A binder for the LPD29 domain-containing protein from Tsukamurella faces a site of mixed chemistry. Helices rich in small nonpolar residues lie beside a strand and a loop bearing a tryptophan, with acidic and basic side chains scattered around them. The problem is to cover the nonpolar surface while accommodating the polar groups, here with a 74-residue minibinder.

Target sequence: MSTTEKISTTDTAKLVRKALRAQWPTEKFGVRRPHQSTWRLEIRWTNGPTEAEVRAATVGFIGCRTDRWGALTTHVYEVEGIHYIRTVDLATYQRIAAALVGQNTPRIAPEGLAVKIQTMTHIEHIRHELRQYGDPRQTVTFHGRAVAARRNDLAAAVDHVIETTPITTPSK

Starting binder: SSLFSEIDDKLLKEFANGNIEFVKKYGLTKEDLKSSELEFRLTDKGIYAKFKGKIYKIIDGESYEITKEELESE

Modelled complex:
């Protein structure tokens, strides 16, 4: 017969902070209950591990089914969901964007764009600029009509690199 | 004594690392990570996972599939 302990969302936040600090000791994570929620946590960080990595490290703290686990003593977290909010800073975005632009110059991107990116001060302005550059021949057929697949522009490419790349070392 | 009172930083690191290594080993997707078919448990006998009806024990970041009978005999 298993024994089940209930762990409050407040206590779970403490465990999550400790687990994240133990796994990534040089990163800063904000772990909080939005609006004093009794069932949700929010985890915020800048750069650092990917959302996938943080999710993998913390999914074990989401409340589980009431199924028995043999004779094991286990626990049930009152947390039902975790919201993950990763951002990247301007310098990191610039570095990744400039690298991708350089790899695609002159075929897709104009000469000088990678240098221009290093002078821009707002990520959203850089993203907007990069949306203009893609392979115009990339289309999909939808109900018999060709539809442009804008997911292959340079802005989407930068976003994909960010999503899949941990940023846990100092800037280069 | 309570399982919660016995959870220290080292145990939490082992749990988080075991979960991460499990996800890497089996190539779990973002959708798998959100699925109710994935569970990790920190217990008085160690770290366990259930995924798509299979049960695993996780030791030092290595996962070993076990049977339901083996789980019940813990």
């Amino acid at each position: 017969m298993s024994t089940t302990e209930k762990i409050s969302t407040t206590d779970t936040a403490k465990l999550v902070r400790k687990a994240l600090r133990a796994q990534w000791p040089t990163e800063k994570f904000g772990v909080r209950r939005p609006h004093q929620s009794t069932w949700r946590l929010e985890i915020r960080w800048t750069n650092g591990p990917t959302e996938a990595e943080v999710r993998a490290a913390t999914v074990g703290f989401i409340g589980c089914r009431t199924d028995r686990w043999g004779a094991l003593t286990t626990h049930v977290y009152e947390v039902e969901g975790i919201h993950y909010i990763r951002t990247v800073d301007l310098a990191t975005y610039q570095r990744i964007a400039a690298a991708l632009v350089g790899q695609n110059t002159p075929r897709i991107a104009p000469e000088g764009l990678a240098v221009k990116i290093q002078t821009m001060t707002h990520i959203e302005h850089i993203r907007h600029e990069l949306r203009q550059y893609g392979d115009p021949r990339q289309t999909v057929t939808f109900h018999g009509r060709a539809v442009a697949a804008r997911r292959n522009d340079l802005a989407a490419a930068v976003d994909h690199v960010i999503e899949t790349t941990p940023i846990t070392t100092p800037s280069k | 004594s309570s399982l919660f009172s016995e959870i220290d930083d080292k145990l939490l690191k082992e749990f988080a690392n075991g979960n991460i290594e499990f996800v890497k080993k089996y190539g779990l997707t973002k959708e798998d990570l959100k699925s109710s078919e994935l569970e990790f448990r920190l217990t008085d006998k160690g770290i366990y996972a259930k995924f798509k009806g299979k049960i695993y024990k996780i030791i030092d970041g290595e996962s070993y599939e076990i049977t339901k009978e083996e789980l019940e005999s813990e």

All structures and binding outcomes here are computational estimates, and none has been measured. Mutations are always in the binder, and each variant is built on and compared with the best design so far, initially the starting binder.

The first variant has aspartate in place of Leu12, a first-helix residue that rests against the target's Leu15, Lys18, Ala19 and Phe61. It is a much poorer predicted binder. No reliable bound arrangement emerges, probably because a charged group is costly to bury in this largely nonpolar patch.

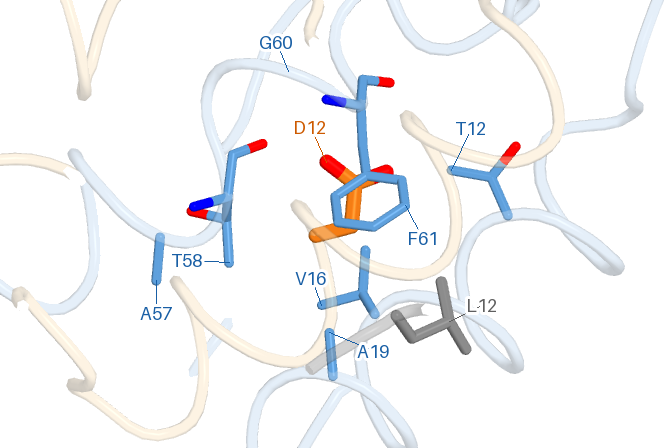
Aspartate in place of Leu12, overlaid on the earlier pose near target Ala19 and Phe61, with the old side chain gray, the new one orange and target residues blue. Only one of the repeated predictions is pictured each time, with dashes for its possible hydrogen bonds; the text counts only contacts that most of the models share.

Glutamate in place of Ser36 alters a loop residue that only grazes the target's Arg65. Predicted binding is essentially unchanged, and the mutation is not kept. The glutamate remains just as peripheral, forming no salt bridge, while binder Leu42 loses a backbone hydrogen bond to target His75.

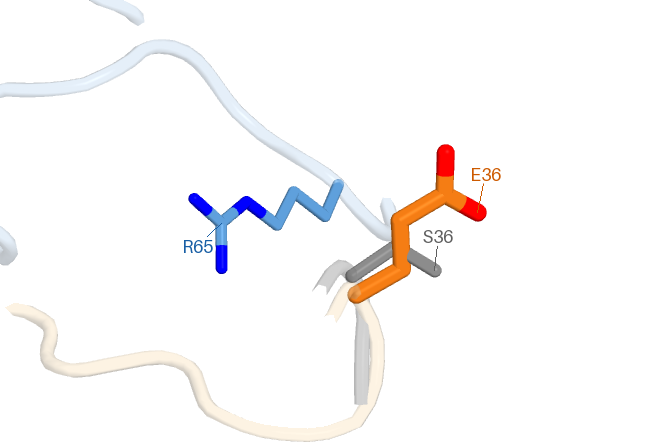
Glutamate in place of Ser36, beside target Arg65.

In the binder's third helix, proline in place of Leu71 removes a side chain that leans on the target's Trp69. This is predicted to weaken binding greatly. Proline makes no lasting contact, and binder Glu74 leaves target Leu72. Lacking a backbone NH, proline may disturb the helix as well as uncovering the tryptophan.

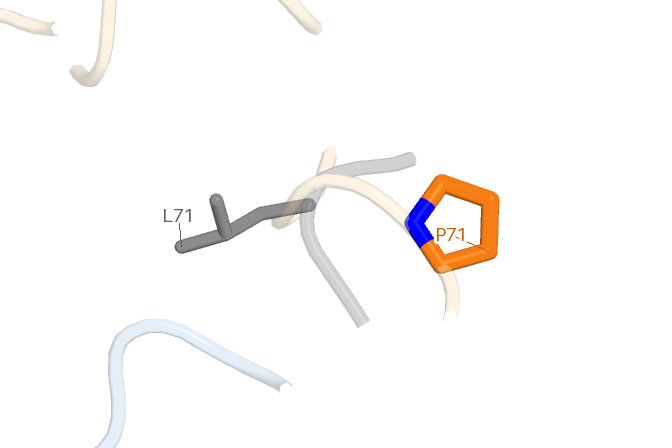
Proline in place of Leu71, with the old binder overlaid on the new pose and no target residue near enough to draw.

Leucine in place of Phe40 changes a first-strand residue that covers the target's Val59 and Gly60. The result is a far poorer predicted binder, with no dependable placement on the target. Glycine leaves its backbone exposed, and a broad, flat ring probably covers that surface better than a branched chain.

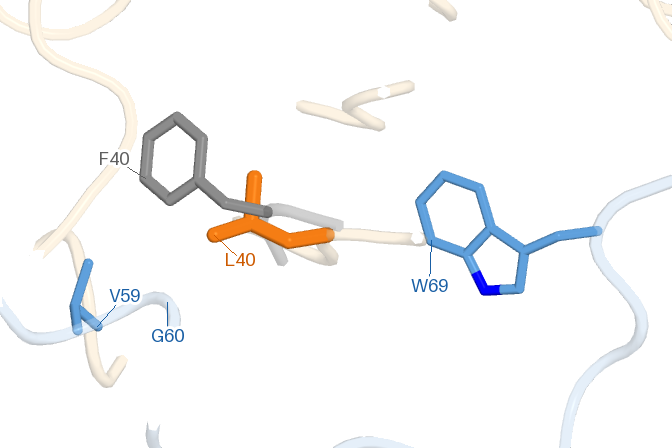
Leucine in place of Phe40, overlaid on the earlier pose near target Val59 and Gly60.

The next variant carries tyrosine in place of Asp44, a loop residue that hydrogen-bonds to the target's Thr73 through both backbone and side chain. Predicted binding weakens sharply, and the complex cannot be modelled with confidence. A bulky ring may be unable to preserve the close polar fit at this strand.

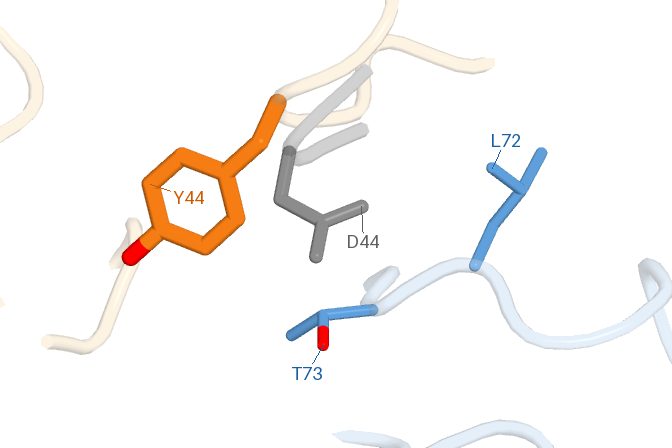
Tyrosine in place of Asp44, overlaid on the earlier pose near target Leu72 and Thr73.

Threonine in place of Asn17 comes together with tryptophan in place of Arg41. The asparagine, in the first helix, brushes target Gln23, while the arginine, in the first strand, lies against target Cys64 and Trp69 and hydrogen-bonds to Thr74. The pair makes a much poorer predicted binder, lacking a well-defined pose. Exchanging the well-connected arginine for a rigid ring is the likelier cause, though neither mutation is tested alone.

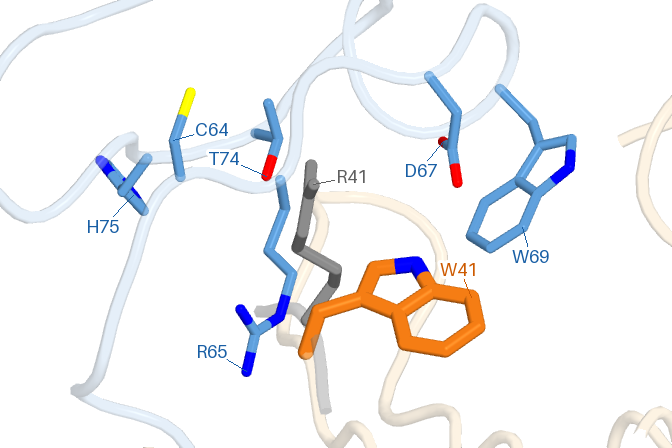
Tryptophan in place of Arg41, near target Cys64, Trp69 and Thr74.

Another pair, both in the first helix, is serine in place of Asp9 and glutamate in place of Asn19. The aspartate lightly touches target Lys18 and Ala22, and the asparagine skims target Ala56, Ala57 and Gly60. Together they are predicted to weaken binding severely, leaving no credible pose. Glutamate might be repelled by nearby backbone carbonyls, but the loss of an acid near Lys18 could also matter.

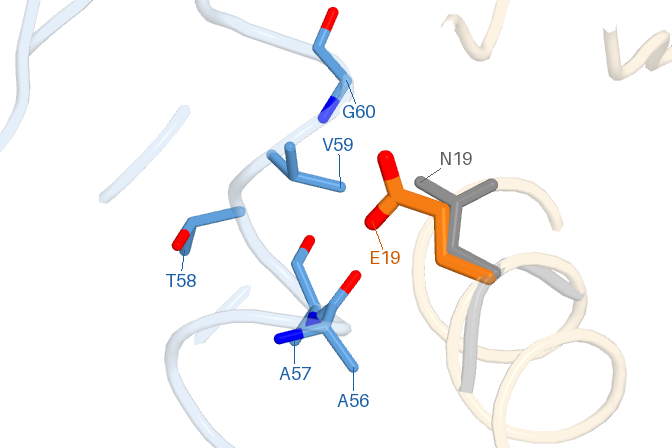
Glutamate in place of Asn19, overlaid on the earlier pose near target Ala56, Ala57 and Gly60.

Phenylalanine in place of Leu38 enlarges a first-strand residue in marginal contact with the target's Val59. This variant is a far poorer predicted binder, and its position on the target is uncertain. So slight a contact does not explain the loss, although the ring may crowd its neighbours.

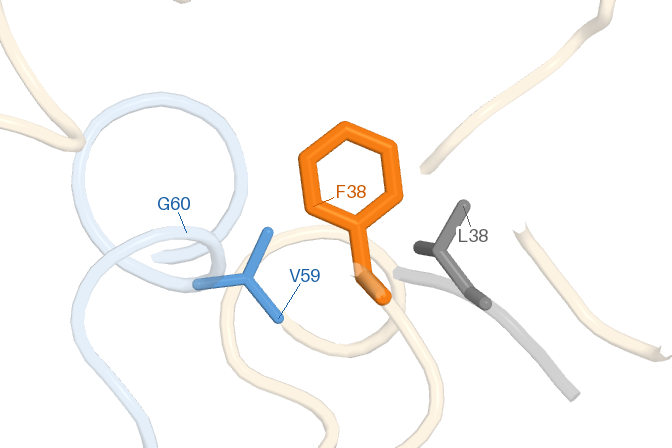
Phenylalanine in place of Leu38, overlaid on the earlier pose near target Val59 and Gly60.

Glutamine in place of Asn19, on its own, lengthens the amide that skims target Ala56, Ala57 and Gly60. It is predicted to strengthen binding, and the variant becomes the best design so far. Gln19 hydrogen-bonds to the target backbone at Ala57, Val59 and Gly60. The extra methylene plausibly brings the amide within reach of the helix end, where it can donate hydrogen bonds as a glutamate cannot. This apparently outweighs the loss of binder Leu42's contacts with target His75 and of one bond from binder Asp44 to target Thr73.

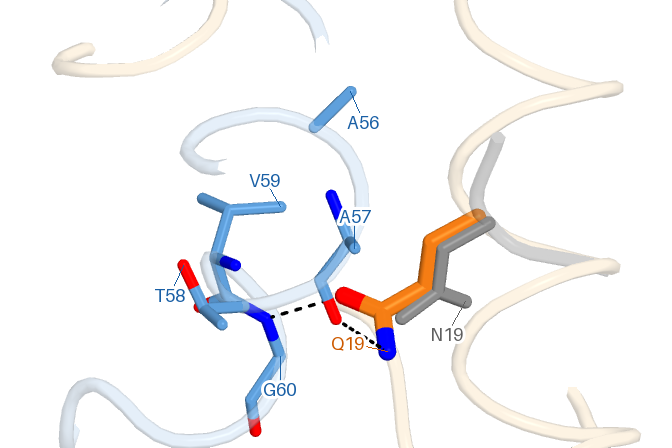
Glutamine in place of Asn19, beside target Ala57, Val59 and Gly60.

Valine in place of Ala16 is combined with arginine in place of Glu39. The alanine, in the first helix, scarcely reaches target Ala19, Gln23 and Ala57. The glutamate, in the first strand, lies on target Cys64 and Trp69, close to the like charge of Asp67. The variant is a better predicted binder, and both mutations are carried forward. Val16 fits against target Ala57 and Phe61, while Arg39 stays on Trp69 and forms a salt bridge with Asp67. Fuller packing and a repulsion turned to attraction may both contribute. Elsewhere, binder Asp9 pairs with target Lys18, and the binder's N-terminus loses hydrogen bonds to target Glu5.

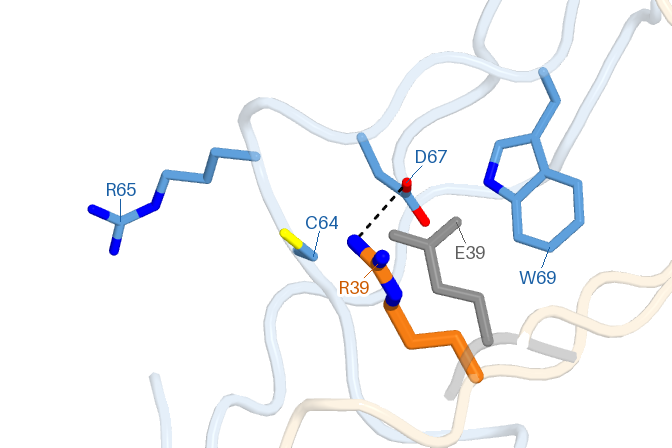
Arginine in place of Glu39, near target Asp67 and Trp69.

Isoleucine in place of Lys30 accompanies glutamine in place of Glu74. The lysine, in the second helix, forms salt bridges with target Glu51 and Glu163, and the C-terminal glutamate touches target Leu72. Binding is predicted to strengthen, making this the best design so far. Ile30 nestles against target Glu51 and Arg55, Gln74 hardly meets Leu72, and binder Phe4 settles onto target Ile7 and Asp11. Exposed salt bridges are often worth little, so packing on the carbon chains of charged residues may serve better, although the two mutations cannot be credited separately.

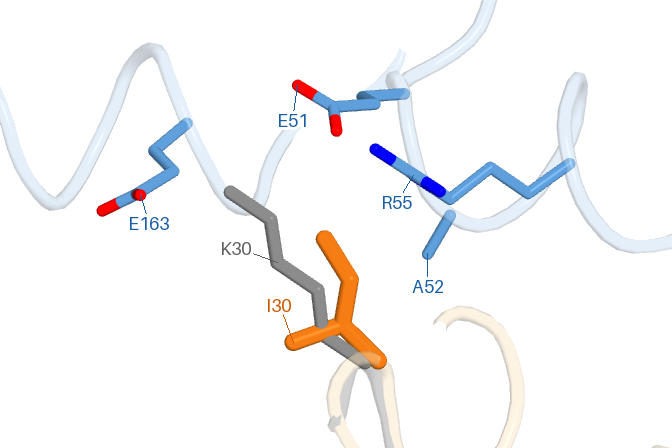
Isoleucine in place of Lys30, near target Glu51, Arg55 and Glu163.

Phenylalanine in place of Tyr48 removes the hydroxyl from a second-strand ring that sits on the target's Trp69 and Leu72. Predicted binding stays about level, and tyrosine is retained. Both contacts survive, suggesting that the hydroxyl adds little.

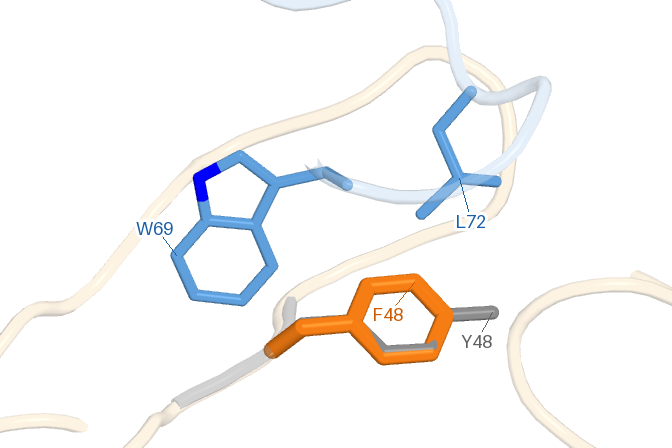
Phenylalanine in place of Tyr48, against target Trp69 and Leu72.

Threonine in place of Leu42 and serine in place of Lys45 shorten two side chains at the end of the first strand and in the following loop. In the best design so far they touch target His75 and Leu72, respectively. The variant is a poorer predicted binder. Neither replacement holds a steady contact, and binder Leu3 also leaves His75. Both are probably too short, though their separate effects are unknown.

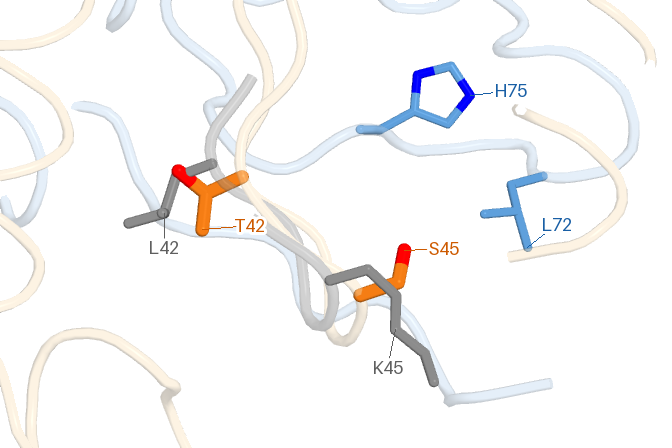
Threonine in place of Leu42 and serine in place of Lys45, near target His75 and Leu72.

Arginine in place of Leu12 revisits the helix position that now contacts target Lys18, Ala19 and Phe61. It is predicted to weaken binding. Arg12 lies along target Leu15 and Lys18 but misses Ala19 and Phe61, and binder Phe15 loses Phe61 too. Its long carbon chain may salvage some packing that aspartate cannot, yet neither charge seems suited to this patch.

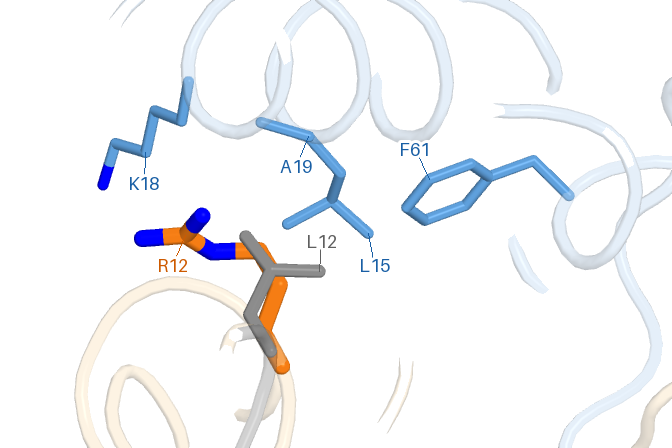
Arginine in place of Leu12, near target Leu15, Lys18, Ala19 and Phe61.

Proline in place of Val23 is paired with alanine in place of Arg41. The valine, in the first helix, touches target Ala56. The arginine by now bonds to the backbone of target Ile62, pairs with Asp67 and lies on Trp69. This is a much poorer predicted binder, with no trustworthy pose. Either a distorted helix or the loss of the arginine's interactions could account for it.

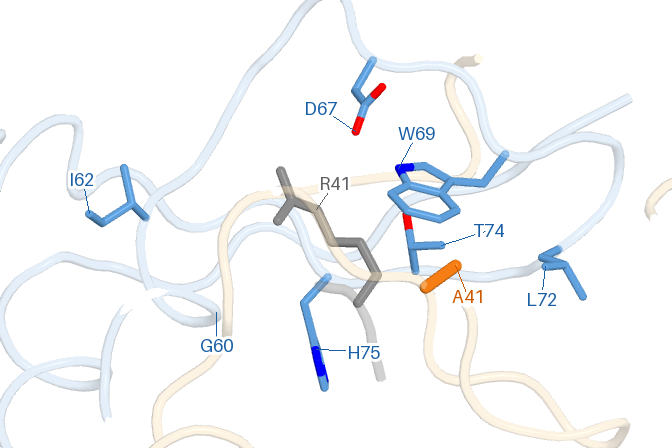
Alanine in place of Arg41, overlaid on the earlier pose near target Ile62, Asp67 and Trp69.

Tryptophan in place of Ile20 comes with glutamine in place of Phe40. The isoleucine, in the first helix, contacts target Gln23, Ala56 and Ala57, and the phenylalanine covers target Val59 and Gly60. The combination is predicted to weaken binding greatly. Trp20 reaches target Trp24 and Glu53 but leaves Ala56, Gln40 only grazes Gly60, and binder Gln19 loses its bond to target Val59. As with leucine at position 40, the missing ring is a likely cause, though the tryptophan's bulk may contribute.

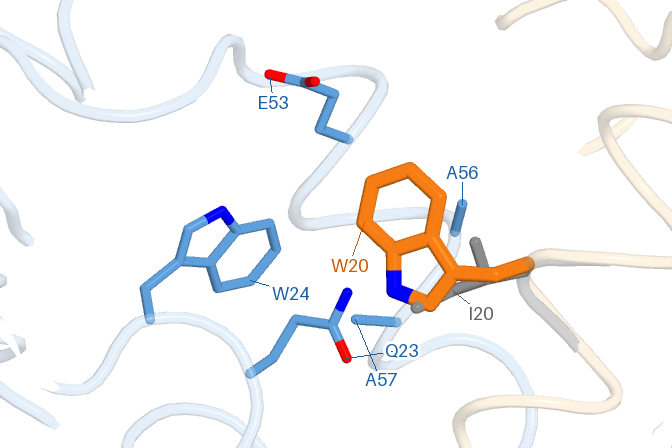
Tryptophan in place of Ile20, near target Gln23, Trp24, Glu53 and Ala57.

The best design overall differs from the start by Val16, Gln19, Ile30, Arg39 and Gln74. It is a far better predicted binder, with a confidently modelled interface.

Final binder: SSLFSEIDDKLLKEFVNGQIEFVKKYGLTIEDLKSSELRFRLTDKGIYAKFKGKIYKIIDGESYEITKEELESQ

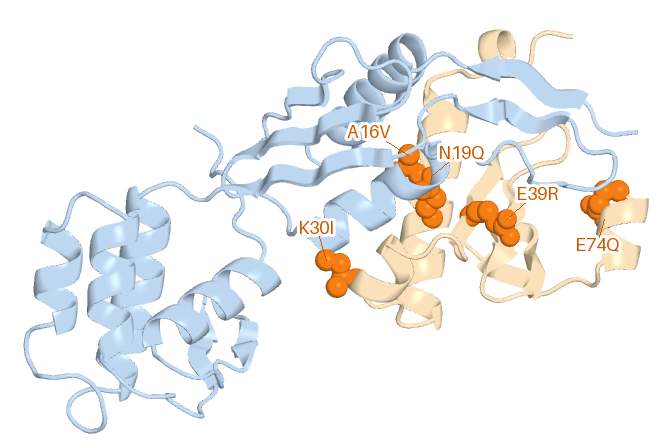
The final complex, with the target pale blue, the binder pale orange and side chains that differ from the start as orange spheres.

The predictions favor a close nonpolar fit over the target's helices. Binder Leu12, Phe15 and Val16 surround target Phe61, the ring of binder Phe40 covers target Val59 and Gly60, and a glutamine at binder position 19 reaches the adjacent backbone. Around target Trp69 they favor leucine at binder position 71, an aromatic ring at 48, and arginines at 39 and 41 that also pair with target Asp67. Binder Asp44 holds target Thr73, flanked by the longer side chains of binder Leu42 and Lys45. The support for Val16, Ile30, both arginines, Leu42 and Lys45 comes only from paired mutations. The changes to avoid, by these predictions, are charge at binder position 12, loss of the ring at 40, bulky aromatics at 38 or 44, and proline in the contacting helices.